# Nanobody edits at the surface of a CDC27 family protein

The target is a CDC27 family protein from an unclassified Lebetimonas, possibly a single domain of it. The binder is a nanobody.

Target sequence: MTLAKNYYKNGDYENALKWAKNANLQNKNKPESWIIVAKSLYKLNQKQKAIKILKIYYDYTKNKDILNIIERMKNGETF

Starting nanobody: DVQLQASGGGSVQAGGSLRLSCVASQNILSLDGMGWYRQVPGSQRERVALIYEDLTYEAGSVEGRFTISRDNAKNSIYLQMNNLKPEDSAVYYCRALKGGVYWGQGTQVTVSS

Computed backbone of the complex, before any changes:
């Protein structure tokens, strides 16, 4: 997960996306990989896909932190 | 309307393995995720695992022991359950999303000590 976070911080959202998906294979019960995938897609102008991914995760996990991120994306906030 | 058919349940001793299968009536690439829930009598259904595209979720109670996977050609998802424990005993339900929520029939998993 550290690699994906570093790519995201540096504005390399394509690699952040790729490596967040890889990190998901090793830590599947935490939201971090789903969040970085969604935030990366958001930065890549795929807002609808980003929100969809987070809604799917929220529906399954009921993680309330995810709901806040969804609302911020709907409102066009910067990440 | 998505129809889901789950199979692969059974009885095993603790430490054993089972593999659950769920076949969807539609192309699973058109679905908004599929996954597994489980239910013990008297309790609410518990989230077990989810798969959507390249992303997965596995509940903390089963992480490292259960693995969700899919086979797009067979319109199926699987739950490989290893190192089974008596607390894993439950009815396991397949669930899919497509505009709404769709449930399969349950398959019983019973783990004896």
């Amino acid at each position: 997960m550290t690699l994906a976070k570093n790519y995201y911080k540096n504005g390399d959202y394509e690699n952040a996306l790729k490596w967040a998906k890889n990190a998901n294979l090793q830590n599947k019960n935490k939201p971090e990989s789903w969040i970085i995938v969604a935030k990366s897609l958001y930065k890549l102008n795929q807002k609808q896909k980003a929100i969809k991914i987070l809604k799917i995760y929220y529906d399954y996990t009921k993680n309330k932190d995810i709901l806040n991120i969804i609302e911020r994306m709907k409102n066009g906030e910067t990440f | 309307d998505v129809q889901l058919q789950a199979s692969g349940g059974g009885s095993v001793q603790a430490g054993g393995s089972l593999r659950l299968s769920c076949v969807a009536s539609q192309n699973i690439l058109s679905l908004d995720g599929m996954g597994w829930y489980r239910q013990v009598p008297g309790s609410q259904r518990e989230r077990v695992a989810l798969i959507y595209e390249d992303l997965t979720y596995e509940a903390g109670s089963v992480e490292g022991r259960f693995t969700i996977s899919r086979d797009n050609a067979k319109n199926s998802i699987y739950l490989q359950m290893n190192n089974l424990k008596p607390e894993d005993s439950a009815v396991y339900y397949c669930r899919a999303l497509k505009g709404g929520v769709y449930w399969g029939q349950g398959t019983q998993v019973t783990v004896s000590s």

The site is mostly helical, combining nonpolar and aromatic target residues (W34, V37, I53, I56, Y57, Y60) with polar ones such as K21, N24, K49, K52 and D59. A loop adds N27, K28 and N29. Numbering is sequential along each chain and follows no antibody scheme.

All structures are computed, and each effect reflects a prediction model's score for the interface, not a measurement.

## Y52R

Y52R scores far below the starting design. This CDR2 tyrosine rests against the target's K49, I53 and I56. Arginine keeps only the isoleucine contacts, and the binder's D54 loses its salt bridge to target K21. A positive charge probably suits this lysine-bordered, nonpolar patch poorly.

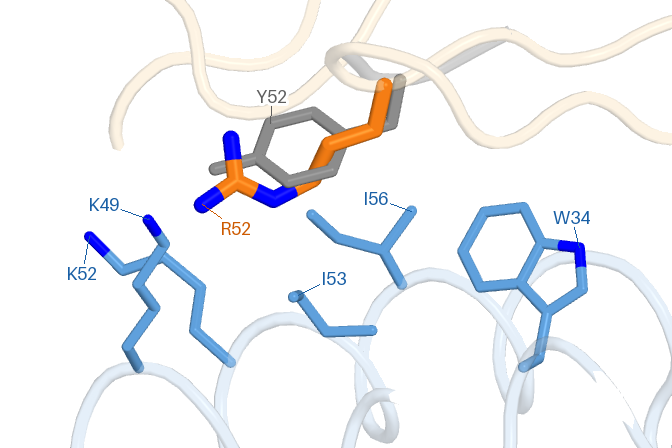
Y52R near target K49, I53 and I56, with the old side chain gray, the new one orange and target residues blue. Here and below, any dashes link polar atoms that lie close in one sampled model; the discussion ignores those that don't recur across predictions.

## T56Q

With T56Q, predicted binding is stronger than at the start. This CDR2 position keeps its backbone hydrogen bonds to the target's N24 and W34. Threonine's side-chain bond to N24 gives way to a hydrogen bond and packing with target K28, plausibly through glutamine's longer reach. The edit is carried forward.

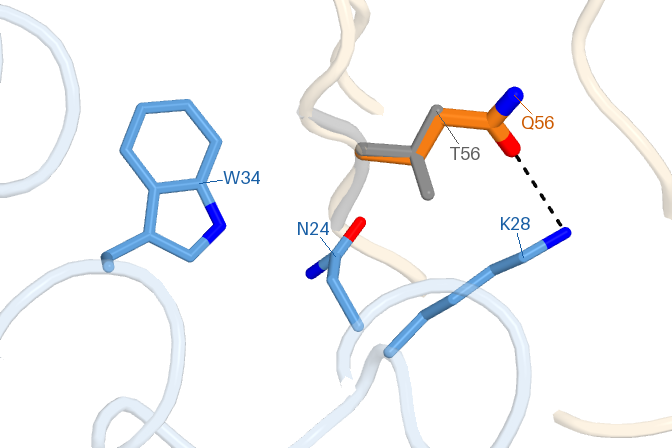
T56Q with target N24, K28 and W34.

## Y57G/L97M

Y57G/L97M is superior by the score to the T56Q design. In CDR2, tyrosine's packing against the target's N29, Y57 and T61 disappears, leaving glycine with only glancing contacts. In CDR3, methionine lies against target D59, as leucine did. The binder's V48 gains a backbone hydrogen bond to target Y60, and its Y52 bonds to target K49. Neither edit can be credited alone, and both are kept.

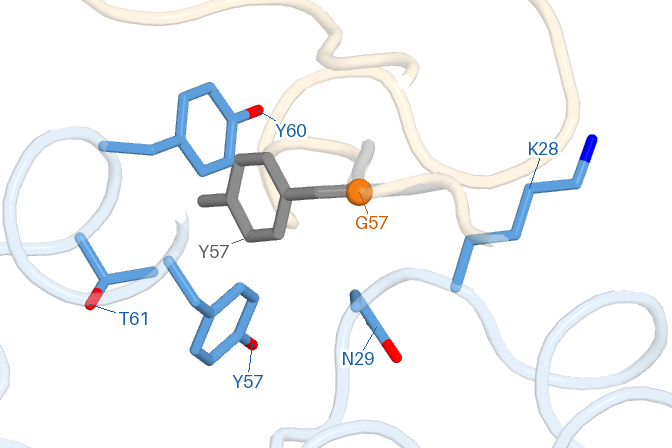
Y57G with target N29, Y57, Y60 and T61.

## D32V

D32V is a much poorer predicted binder than the best design so far, T56Q/Y57G/L97M. The CDR1 aspartate forms a salt bridge with the target's K52 and also touches I56. Valine makes no lasting contact, suggesting that the charge pair anchors this loop.

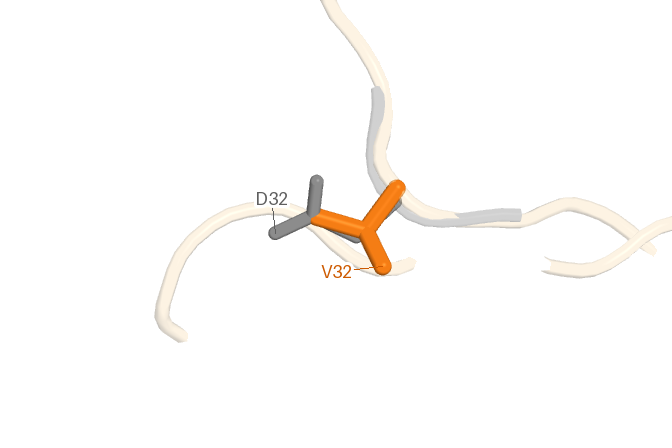
D32V with the old binder laid onto the new pose and no target residue near enough to draw.

## D54V/L55F

Predicted binding is far weaker for D54V/L55F, and the model cannot place the binder reliably. In the best design so far, CDR2's D54 pairs with target K21 while L55 nestles against N24, W34 and V37. The lost charge, the bulkier ring or both could be responsible.

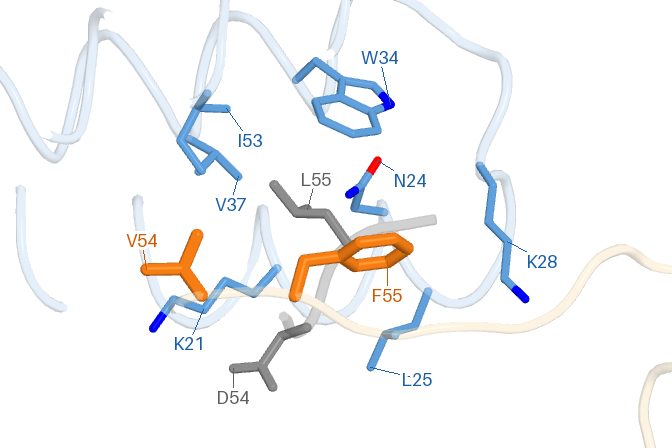
D54V/L55F near target K21, N24, W34 and V37.

## Y52W

Y52W scores well below the best design so far. Tryptophan still meets the target's I53 and I56 and adds K52, but loses tyrosine's hydrogen bond to K49. Aromatic character is evidently insufficient, and the larger ring may fit less well.

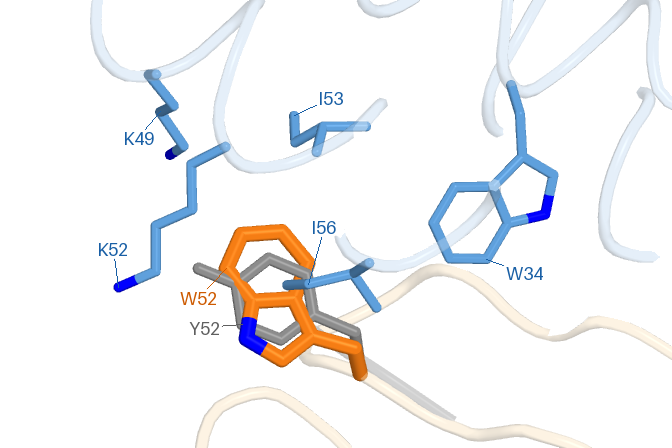
Y52W with target K49, K52, I53 and I56.

## D54W/L55N

D54W/L55N is markedly inferior by the score. The binder shifts, with tryptophan spreading over the target's K21, N24, L25, V37 and I53, and asparagine lying against L25 and K28. These new contacts apparently fail to replace the K21 salt bridge and leucine's packing on W34, though the two edits cannot be separated.

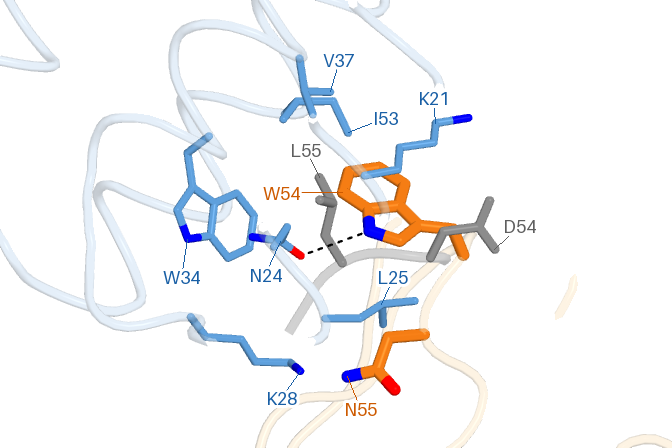
D54W/L55N with target K21, N24, L25, K28, W34 and V37.

## Q56T/E58Y

Q56T/E58Y is a poorer predicted binder than the best design so far. Restoring threonine trades the hydrogen bond to target K28 for the earlier one to N24. At position 58, also in CDR2, tyrosine packs against K28 but lacks glutamate's backbone-to-backbone bond with it. Looser engagement of this target loop may explain the drop.

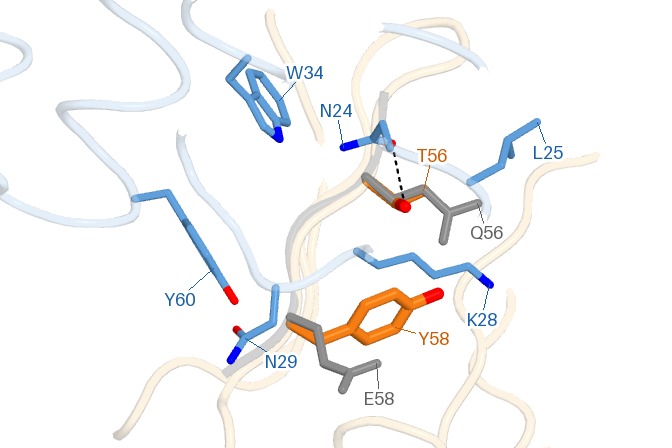
Q56T/E58Y with target N24, K28 and N29.

## L55D

Predicted binding is much weaker with L55D, which yields no dependable binding geometry. Aspartate would put a charge where leucine meets the target's W34 and V37, and burying it there is probably costly.

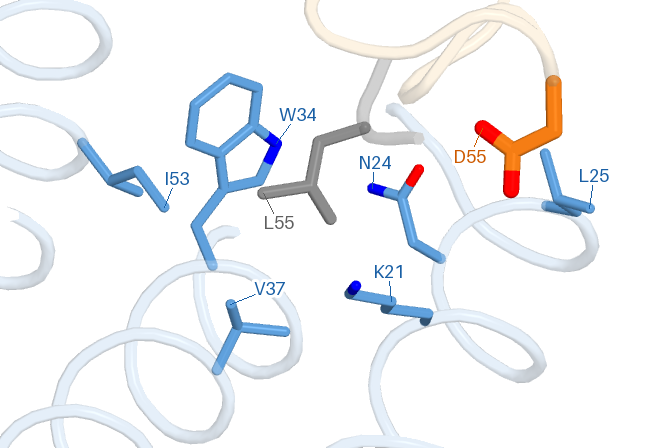
L55D laid onto the earlier design's pose, near target N24, W34 and V37.

## Q56D

Q56D also scores far below the best design so far, and its placement is uncertain. Although aspartate might seem a good partner for target K28, it is shorter than glutamine. Its charge may instead sit unfavorably near the backbone bonds to target N24 and W34.

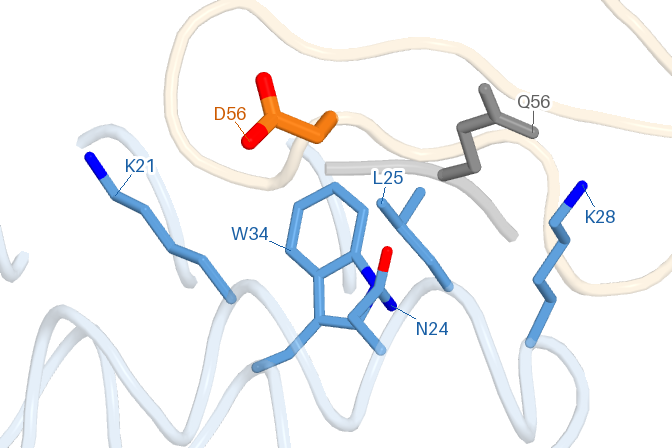
Q56D laid onto the earlier design's pose, near target N24, K28 and W34.

## G57T/E58S

G57T/E58S scores about level with the best design so far. Threonine bonds to the backbone of target K28 and packs against the target's W34, Y57 and Y60. Serine retains the backbone bond to K28 but gives up glutamate's packing. Gains and losses may cancel, and the pair is not kept.

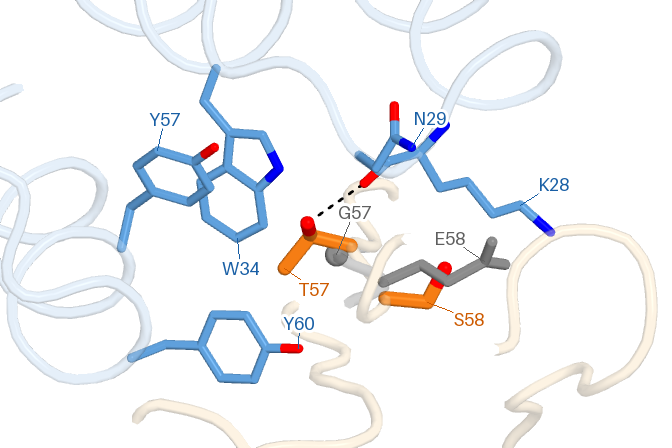
G57T/E58S with target K28, W34, Y57 and Y60.

## Y52K/G57R

Y52K/G57R is far inferior by the score, with no trustworthy model of the complex. Lysine replaces the ring that covers target I53 and I56, and arginine fills a position that had no side chain. Both add positive charge facing a lysine-rich site, a plausible cause.

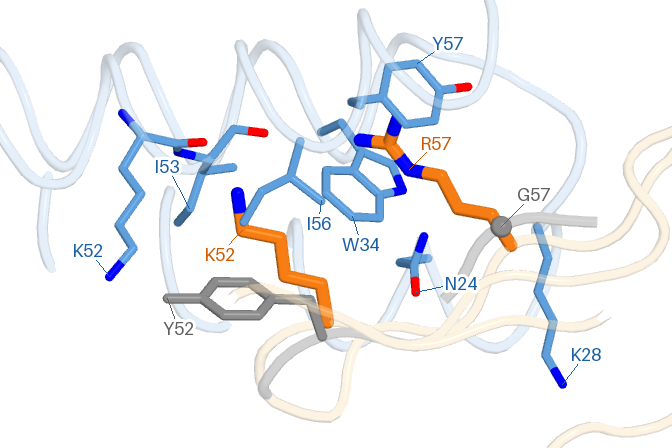
Y52K/G57R laid onto the earlier design's pose, near target K28, K52, I53 and I56.

## D32P/Y52R

For D32P/Y52R, predicted binding is much weaker and no convincing pose emerges. Proline removes the charge that pairs with target K52, while arginine replaces the ring against I53 and I56. Y52R was already damaging alone, so proline's share is unknown.

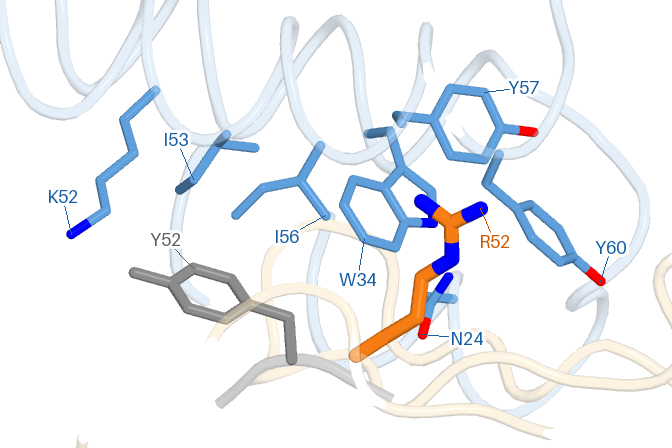
Y52R in the variant laid onto the earlier design's pose, near target K52, I53 and I56.

## E58L

E58L scores above the best design so far and is carried forward. Like glutamate, leucine packs against target K28 and keeps the backbone bond to it. The binder's Q56 loses its hydrogen bond to K28, and its A49 loses one to target Y60, so the contacts do not explain the gain. Leucine may simply suit the lysine's hydrocarbon stem.

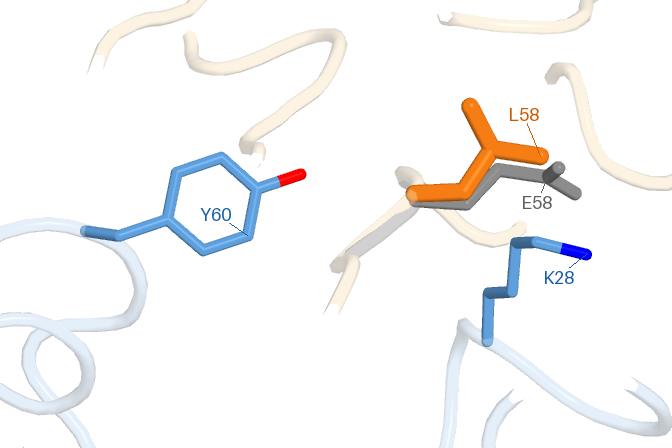
E58L with target K28 and Y60.

## L55V

L55V is a far poorer predicted binder than the design now carrying E58L, and the model finds no reliable fit. Valine is nonpolar but shorter and branched nearer the backbone, so it probably cannot fill leucine's place against target N24, W34 and V37.

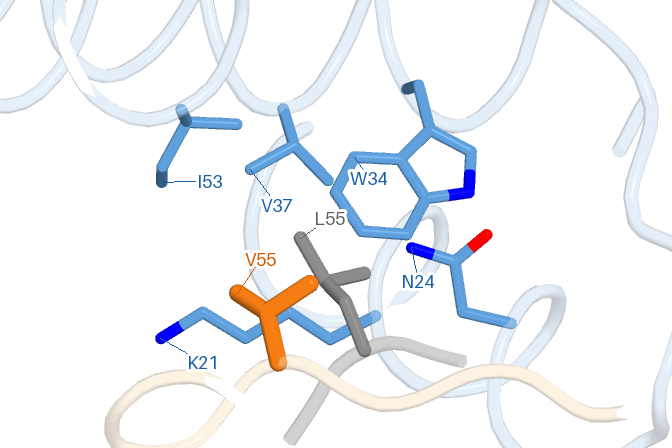
L55V with target N24, W34 and V37.

## Y52L

Y52L scores below the best design so far. Leucine keeps contact with target I53 and I56 and adds W34, while the binder's M97 moves from target D59 to I56. The contacts offer no clear cause, though tyrosine's flat ring may cover this patch better.

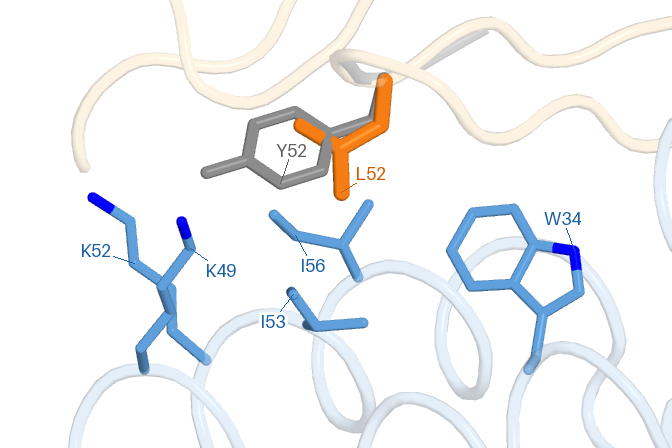
Y52L with target W34, I53 and I56.

## The final design

The best design overall is T56Q/Y57G/E58L/L97M. It scores far above the start, and its interface is modelled with confidence.

Final nanobody: DVQLQASGGGSVQAGGSLRLSCVASQNILSLDGMGWYRQVPGSQRERVALIYEDLQGLAGSVEGRFTISRDNAKNSIYLQMNNLKPEDSAVYYCRAMKGGVYWGQGTQVTVSS

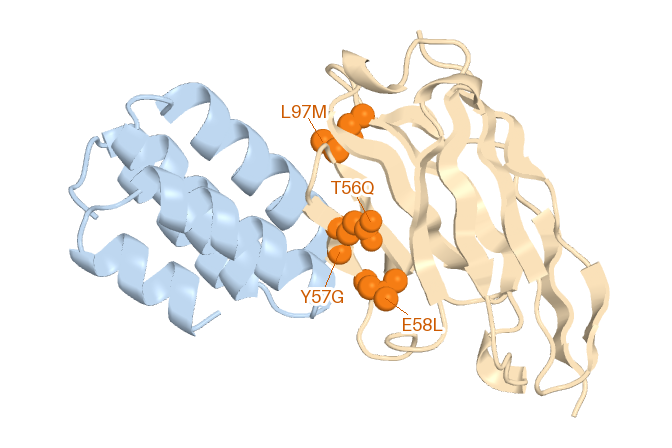
The final complex, with the target pale blue, the binder pale orange and side chains that differ from the start as orange spheres.

## What the target wants from a binder

The predictions favor an interface centered on CDR2, with closely fitted nonpolar contacts. The binder's L55 meets target W34 and V37, its Y52 covers I53 and I56, and its L50 touches W34, I56 and Y60. Leucine at 55 and tyrosine at 52 outscore every replacement tried, including other hydrophobic ones.

Around this core, the models pair the binder's D32, E53 and D54 with target K52, K49 and K21, and its R95 with target D59. Of these, only D32 is changed alone, and the result argues for keeping it acidic.

Near target K28, the predictions favor neutral glutamine at binder position 56 and leucine at 58, with their backbone hydrogen bonds intact. Glycine at 57 and methionine at 97 are supported only as a pair. The changes to avoid are positive charge at 52, aspartate at 55 or 56, and resizing the side chains at 52 and 55.